# A nanobody against an AA1-like domain-containing protein

An aspartate, set on a strand near two valines, puts a negative charge beside a hydrophobic patch on this target, an AA1-like domain-containing protein from Pleosporineae. The binder is a nanobody (VHH). Every structure and binding effect described here is computed rather than measured.

Target sequence, which may be one domain of the protein: MKFLAAATLFGFAAAAVETVTISNFGYVGVNGYPQISFQLSVDGVSCAADHFTADSLGNKCDNPEWTFDIFEAQGRKIRLHHTVDGVTHTGDFLIRLNGPIPTVLDQIGTSTADLDKITS

Starting nanobody: QWQLVESGGGLVQAGGSLRLSCTASGFSSLPLVMGWYRQTAGNEREWVALILLDLTAFYADSVKGRFTISRDNAKNTVYLQMNSLKPEDTAVYYCTAKVKDSKGIWKKYWGQGTPVTVSS

Here is the predicted structure of the unmutated complex.
């Protein structure tokens, strides 16, 4: 019950927890280094990274409000950050992949999560 | 302005053959990866066959030995020769392409799909 003293005021701010879907996630490793790209359900935002290792932090999307972290070599674990007015909301995404390992993998379905963690 | 135009689908008896084709146009470069996915009602798309610029090809286990993917880079066209067709091959077949855009971001593109029905 940590909905606390802020709860009465933030009952108005009810706050729309931002829900985001990652779609069209693709992995390419055919050139000897990893490449990924994916799209967000918000504002047509696209994200990409290459030459990453596991634990690649602070990757930029094509909208500067959005960054992401990569926690596995094929990019299947993504932490997404949305920063607005100095406040960052984050959420974790697991991407289901299909294709010929380790060369070309594409997302099965989509991955949806809430950005329900705040970085202060 | 990009297009992926599929053709060659239709109705065929079990044991028969079809050849699908897909021509890419309006892209800034040749796609690194072209290929085919398929989708049955109530299920997510699954990969069938993928082919790289260097003509290296990959096949899902369910189609190995029956399907052959090929690519004509001069025509920017991918083909899927489907032999020994089975009723379980019935699906909508989608052409796909992976292209790097002018900002260096990988984008995955889909055709509108061509239905294949294999009757017993």
């Amino acid at each position: 019950m940590k909905f606390l003293a802020a709860a009465t005021l933030f009952g108005f701010a009810a706050a729309a927890v931002e829900t985001v879907t990652i779609s069209n996630f693709g992995y390419v490793g055919v050139n000897g280094y990893p490449q990924i790209s994916f799209q967000l359900s918000v504002d047509g935002v696209s994200c990409a990274a290459d030459h990453f290792t596991a634990d690649s932090l602070g990757n930029k999307c094509d909208n500067p409000e959005w960054t992401f972290d990569i926690f596995e070599a094929q990019g299947r674990k993504i932490r997404l950050h949305h920063t607005v007015d100095g406040v960052t909301h984050t959420g974790d995404f697991l991407i289901r992949l299909n294709g010929p390992i380790p060369t070309v993998l594409d997302q099965i379905g989509t991955s949806t999560a809430d950005l329900d963690k705040i970085t202060s | 302005q990009w297009q992926l135009v599929e053709s060659g689908g239709g109705l065929v008896q079990a044991g028969g053959s079809l050849r699908l084709s897909c021509t890419a146009s309006g892209f800034s470069s040749l796609p690194l990866v072209m290929g085919w996915y398929r989708q049955t009602a109530g299920n997510e798309r699954e990969w069938v066959a993928l082919i790289l610029l260097d003509l290296t090809a990959f096949y899902a286990d369910s189609v190995k030995g029956r399907f052959t993917i090929s690519r004509d880079n001069a025509k920017n066209t991918v083909y899927l020769q489907m032999n020994s067709l089975k009723p379980e091959d019935t699906a909508v077949y989608y052409c796909t392409a992976k292209v790097k855009d002018s900002k260096g971001i990988w984008k995955k593109y889909w055709g509108q799909g061509t239905p294949v029905t294999v009757s017993s």

Numbering runs sequentially along each chain, without an antibody scheme. The aspartate is target Asp106, which initially forms salt bridges with binder Lys98 and Lys108 and a hydrogen bond with binder Tyr37. Binder Val33 and Leu50 rest on target Val104, while binder Trp47 and Phe58 meet the loop around target Pro100. All mutations are in the binder, each made on the best design so far.

## Design 1: Lys108Asp

Lys108Asp, in CDR3, ranks worse than the starting design, which is retained. The lysine lies against target Asp106 and forms a salt bridge with it. Aspartate would replace attraction with repulsion, but the mutant has no reliable pose with which to check that explanation.

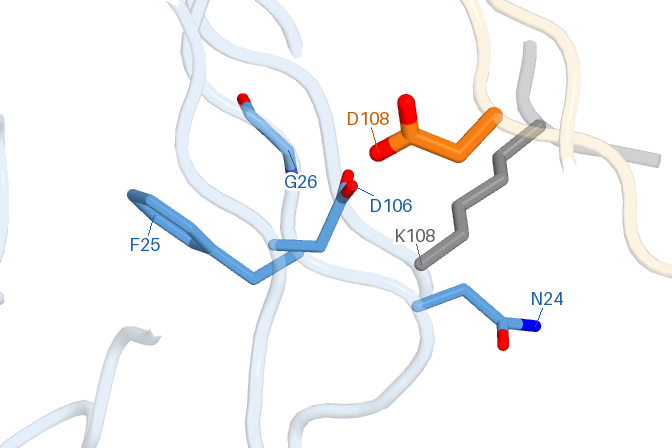
Lys108Asp, with the old side chain in gray, the new one in orange, and target Asn24, Phe25, Gly26 and Asp106 in blue. Here and below, any dashes link polar atoms that lie close in one sampled model; the text counts only contacts that most of the models share.

## Design 2: Trp106Phe

Trp106Phe, also in CDR3, is predicted to be beneficial and is carried forward. Tryptophan offers only a backbone hydrogen bond to target Ser37. Phenylalanine keeps it and settles across two target strands, Gly26 to Val28 and Gln35 to Ser37, suggesting that the smaller ring fits more closely. Binder Lys108 also gains a hydrogen bond to the backbone of target Phe25, and binder Trp110 gains one to target Asn24.

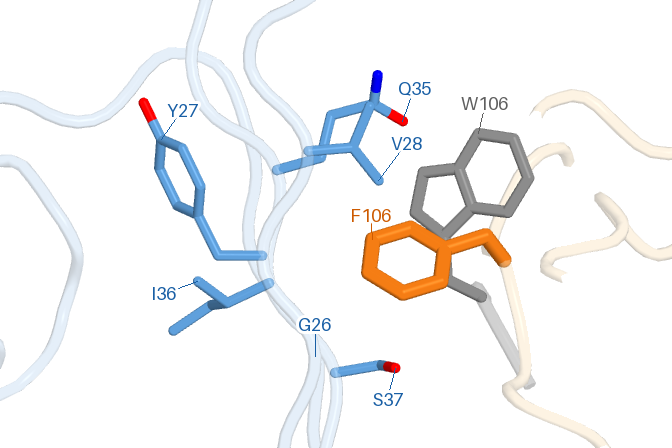
Trp106Phe beside target Gly26 to Val28 and Gln35 to Ser37.

## Design 3: Leu53Ile

With Leu53Ile in CDR2, the design ranks better, and Ile53 joins Phe106 in the best design so far. Leucine has no lasting contact with the target, whereas isoleucine just grazes target Val30. So light a touch explains little, although branching nearer the backbone may help shape the loop.

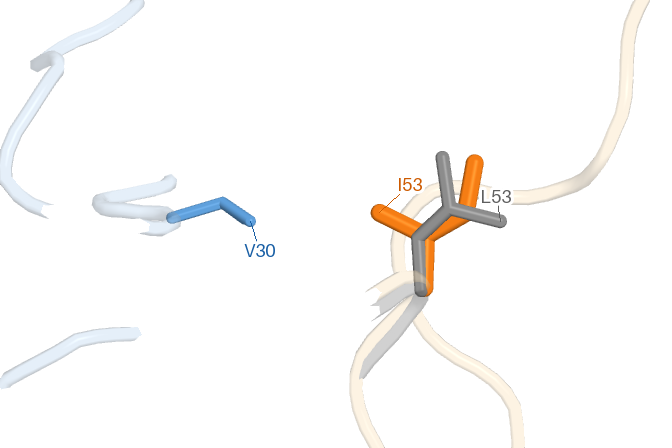
Leu53Ile near target Val30, with the old binder laid onto the new pose.

## Design 4: Phe106Glu

Phe106Glu ranks far worse. The backbone hydrogen bond to target Ser37 survives, but the packing across both strands disappears, and a new contact between binder Tyr37 and target Asn98 does not compensate. A carboxylate is costly to remove from water and probably suits this surface poorly.

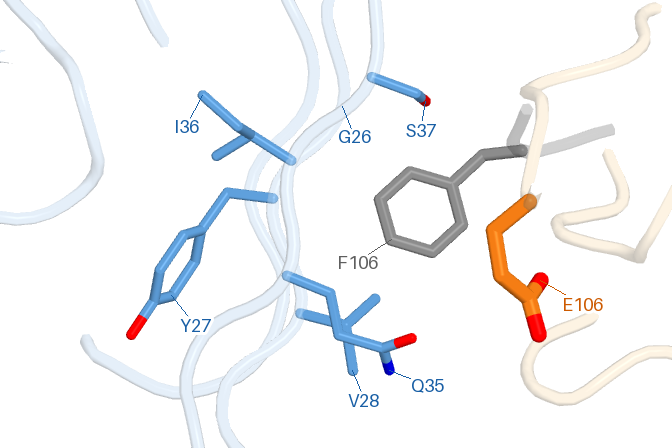
Phe106Glu with target Gly26 to Val28 and Gln35 to Ser37.

## Design 5: Leu32Tyr

In CDR1, Leu32Tyr is predicted to be deleterious. Leucine rests on target Val28, while tyrosine lies against target Val30 instead. Binder Lys98 gains contact with target Val104, but binder Phe106 loses target Gly26, Tyr27 and Ile36. The bulkier side chain may therefore disturb the seating of CDR3.

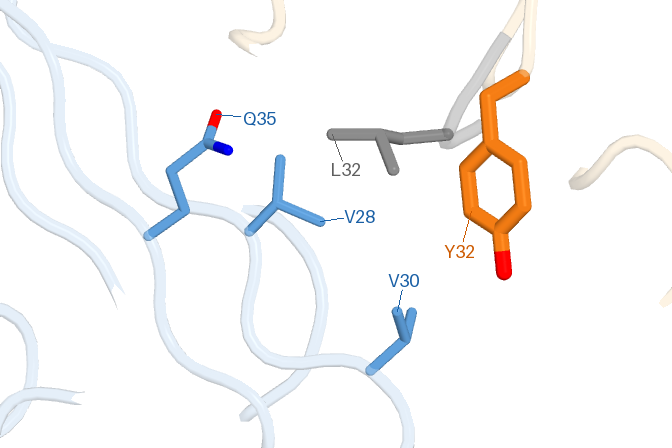
Leu32Tyr near target Val28, Val30 and Gln35.

## Design 6: Lys100Gln

The CDR3 mutation Lys100Gln ranks worse. Lysine packs against target Gln35, hydrogen-bonds to it and forms a salt bridge with target Asp50. Neutral glutamine preserves only the hydrogen bond, which suggests that positive charge, and perhaps reach, matters here.

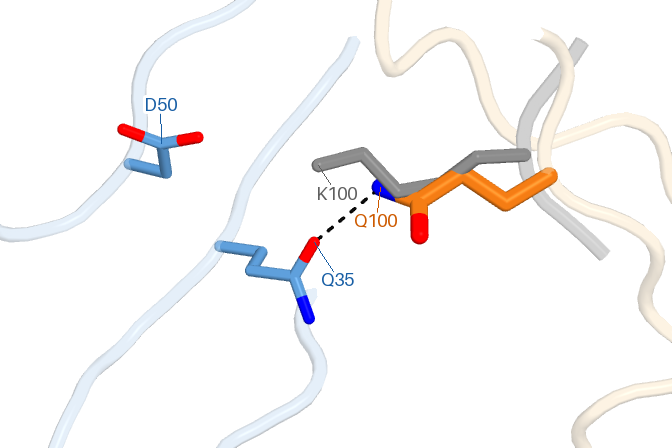
Lys100Gln with target Gln35 and Asp50.

## Design 7: Phe106Tyr

Phe106Tyr adds a hydroxyl to the ring, and the design ranks worse. Packing narrows to target Val28, which binder Leu32 no longer touches. The backbone bond to target Ser37 remains, binder Tyr106 and Gly104 add backbone hydrogen bonds to target Gln35, and binder Lys98 reaches target Val104. Despite these gains, the hydroxyl seems to prevent the ring from seating fully.

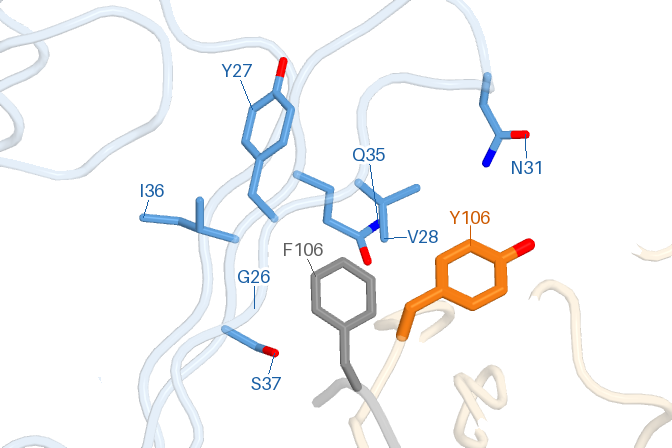
Phe106Tyr among target Gly26 to Val28, Asn31 and Gln35 to Ser37.

## Design 8: Val33Ile

Val33Ile, in CDR1, is predicted to be strongly deleterious. Both side chains touch target Val28 and Val104, so the visible differences lie elsewhere. Binder Lys98 gains target Val104, but binder Leu32 loses target Val28, and binder Phe106 loses target Gly26 and Tyr27. One extra carbon may be enough to displace neighbors in a tight interface.

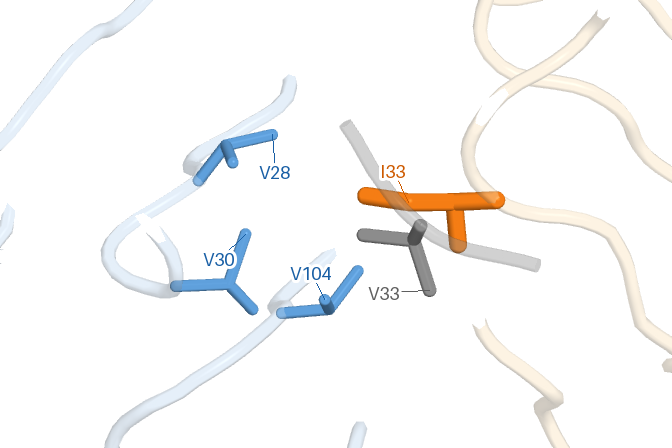
Val33Ile beside target Val28, Val30 and Val104.

## Design 9: Lys108Asp

Lys108Asp, now made alongside Phe106 and Ile53, ranks better and is carried forward. The salt bridge and packing with target Asp106 are lost, leaving two negative charges close together, so the contacts do not explain the gain. The same mutation ranks worse in design 1, which shows that a predicted effect can depend on the surrounding sequence.

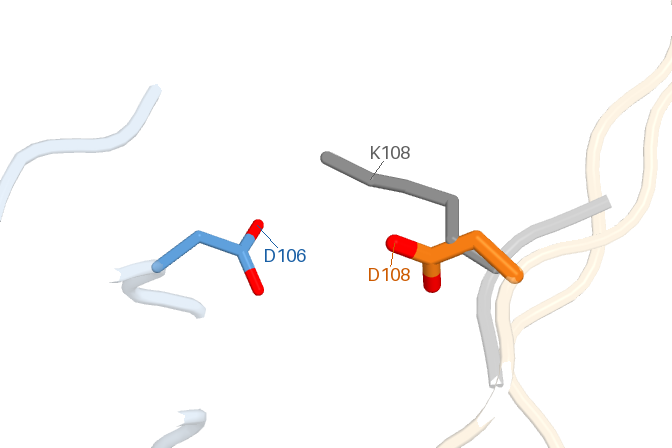
Lys108Asp next to target Asp106.

## Design 10: Phe106Arg

Phe106Arg ranks far worse than the best design so far. No trustworthy pose emerges, so the arginine's contacts are unknown. A long, charged side chain is presumably a poor substitute for the compact ring that spans the target strands around Val28 and Ile36.

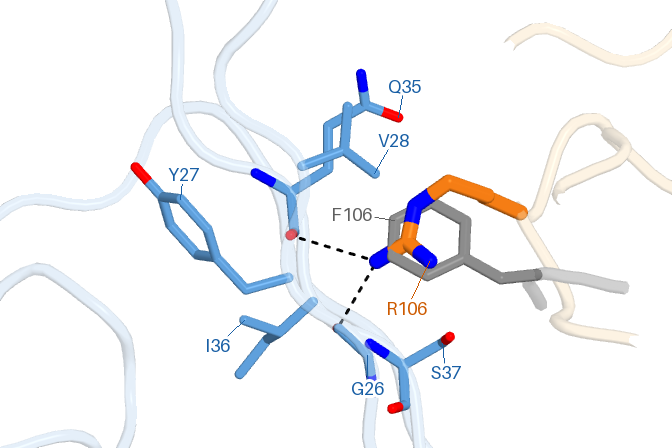
Phe106Arg with target Gly26 to Val28 and Gln35 to Ser37.

## Design 11: Phe106Ser

For Phe106Ser, the prediction is strongly deleterious. Serine keeps the backbone bond to target Ser37 and hydrogen-bonds to target Gln35, but the ring's packing is gone. The nanobody shifts: its Trp47 and Phe58 leave target Ile101, and its Asp54 leaves target Val30. New hydrogen bonds from binder Tyr37 to target Asp106 and the Asn98 backbone apparently cannot replace the lost packing.

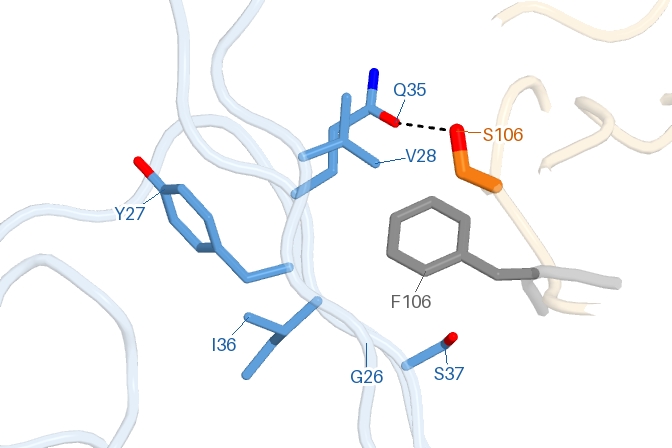
Phe106Ser beside target Gly26 to Val28 and Gln35 to Ser37.

## Design 12: Phe106His

The Phe106His design ranks far worse. Histidine retains the backbone bond to target Ser37 and all the packing except that on target Gly26, so contacts alone hardly account for so large a drop. Its smaller, more polar ring may be less favorable to bury.

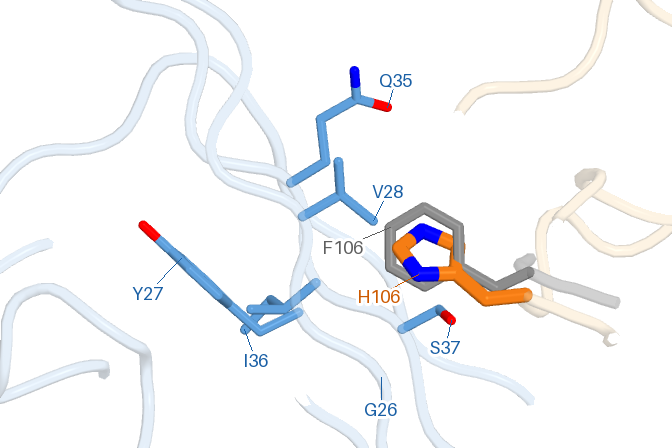
Phe106His against target Gly26 to Val28 and Gln35 to Ser37.

## Design 13: Lys100Arg

Lys100Arg is predicted to be roughly neutral, and lysine stays. Arginine preserves the hydrogen bond to target Gln35 and the salt bridge to target Asp50, against which it also packs. Meanwhile binder Lys103 loses its salt bridge to target Asp62, and binder Phe106 its packing on target Ser37. Read with design 6, this suggests that either positive side chain serves.

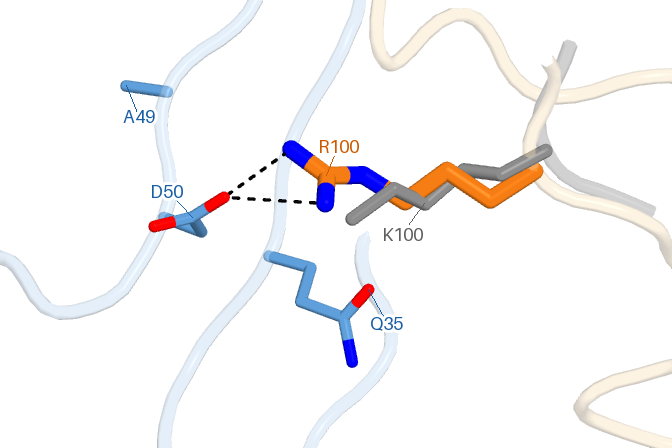
Lys100Arg near target Gln35, Ala49 and Asp50.

## Design 14: Lys98Tyr

Lys98Tyr, near the beginning of CDR3, ranks far worse. Lysine seems well matched to this spot, with a hydrocarbon stem to lie on target Val28 and a charged tip to pair with target Asp106. Tyrosine cannot form that salt bridge, though its pose is too uncertain to show what it does instead.

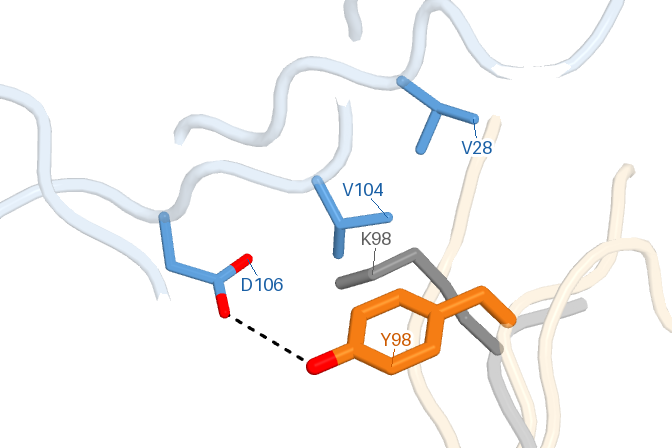
Lys98Tyr with target Val28, Val104 and Asp106.

## Design 15: Val33Lys

With Val33Lys, the design ranks worse. Lysine still touches target Val104 and adds a salt bridge to target Asp106, while binder Tyr37 gains hydrogen bonds. However, the nanobody moves, breaking the contacts of its Trp47 and Phe58 with target Ile101 and of its Asp54 with target Val30. As with isoleucine, a side chain larger than valine appears hard to accommodate.

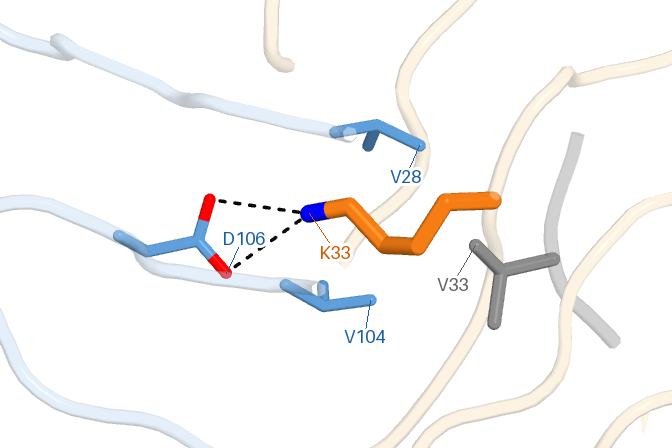
Val33Lys beside target Val28, Val104 and Asp106.

## Design 16: Phe106Asn

Phe106Asn is predicted to be strongly deleterious. Asparagine hydrogen-bonds to target Gln35 and keeps the backbone bond to target Ser37, yet supplies none of the ring's packing. The pose shifts, with the same losses at target Ile101 and Val30 as in design 11. Polar bonds again seem a poor exchange for nonpolar surface.

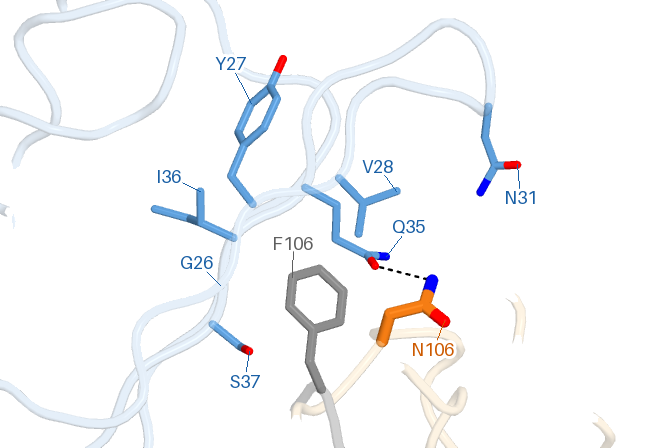
Phe106Asn among target Gly26 to Val28, Asn31 and Gln35 to Ser37.

## Design 17: Leu32Gly

Leu32Gly removes a CDR1 side chain and ranks far worse. Leucine lies against target Val28 and Gln35, whereas glycine holds no stable contact. As the nanobody repositions, its Trp47 and Phe58 trade target Ile101 for Gly99 and Pro100, respectively. Lost packing and a more flexible loop may both contribute; together with design 5, this points to a need for intermediate size.

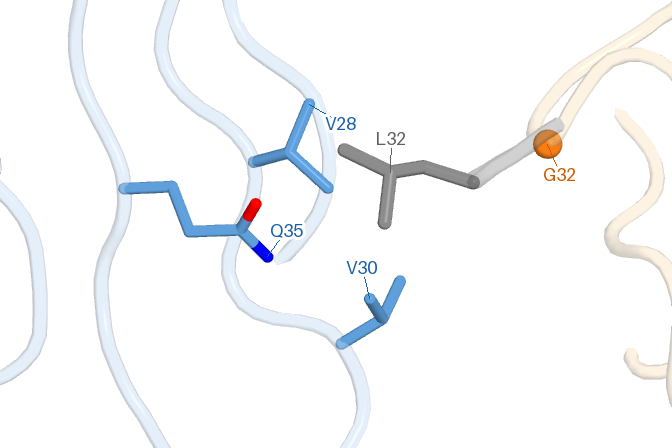
Leu32Gly near target Val28, Val30 and Gln35.

## Design 18: Phe106Leu

The predicted effect of Phe106Leu is strongly deleterious. Leucine keeps the backbone bond to target Ser37 but packs only against target Val28 and Gln35, and the shifted pose again gives up contacts at target Ile101 and Val30. Hydrophobicity alone seems insufficient without the flat shape of the ring.

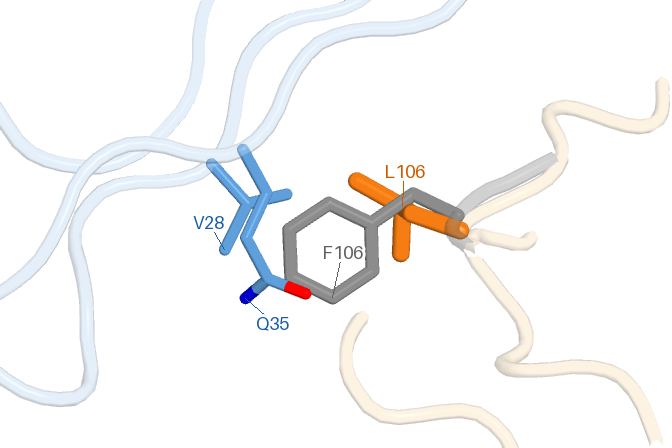
Phe106Leu with target Val28 and Gln35, the old binder overlaid on the new pose.

## Design 19: Gly104Pro

Gly104Pro, in CDR3, ranks far worse. Glycine only brushes target Ile36, Ser37 and Ala48, and proline makes no persistent contact. The nanobody shifts, with the same losses at target Ile101 and Val30. Proline restricts the backbone and may forbid a loop shape that glycine allows.

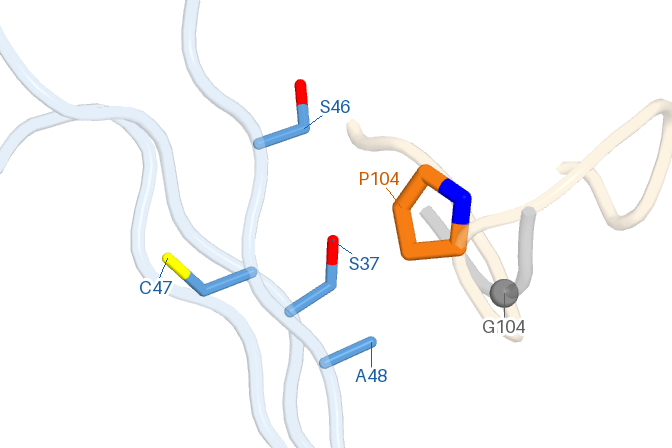
Gly104Pro near target Ser37, Ser46, Cys47 and Ala48.

## What this target wants from a binder

The best design overall is design 9, which carries Leu53Ile, Trp106Phe and Lys108Asp. It ranks far better than the start, and its interface is predicted with confidence.

Final nanobody: QWQLVESGGGLVQAGGSLRLSCTASGFSSLPLVMGWYRQTAGNEREWVALILIDLTAFYADSVKGRFTISRDNAKNTVYLQMNSLKPEDTAVYYCTAKVKDSKGIFKDYWGQGTPVTVSS

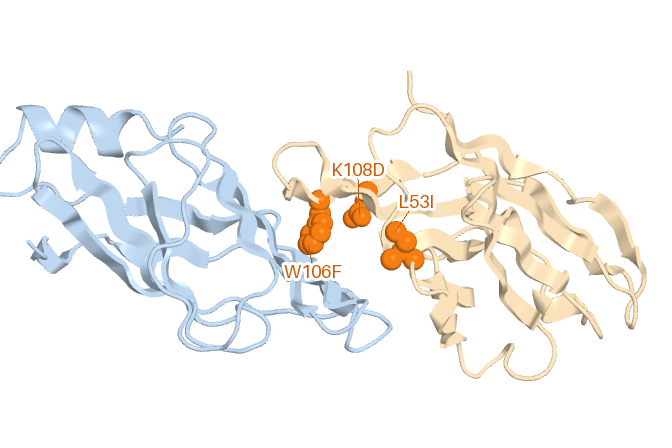
The whole final complex, with the target in pale blue, the binder in pale orange and the side chains that differ from the start as orange spheres.

Most clearly, the predictions favor a flat, nonpolar ring at binder position 106, lying across target Gly26 to Val28 and Gln35 to Ser37. Phenylalanine outranks every alternative tried, whether aromatic, aliphatic, polar or charged.

Around this ring, they favor closely fitted hydrophobic side chains: binder Leu32 on target Val28 and Gln35, binder Val33 on target Val104, and binder Ile53 on target Val30. Binder Trp47, Leu50 and Phe58 cover the target loop at Pro100 and Ile101, although no mutation tests them directly.

Positive charge is favored at binder position 98, facing target Asp106, and at binder position 100, where lysine or arginine pairs with target Asp50. Binder Asp108 is favored only in the sequence that already has Phe106 and Ile53, so it offers no general rule about charge.

The predictions disfavor enlarging binder Val33, replacing binder Leu32 with something much larger or smaller, and stiffening binder Gly104 with proline. They also disfavor gaining hydrogen bonds or salt bridges at the expense of close packing.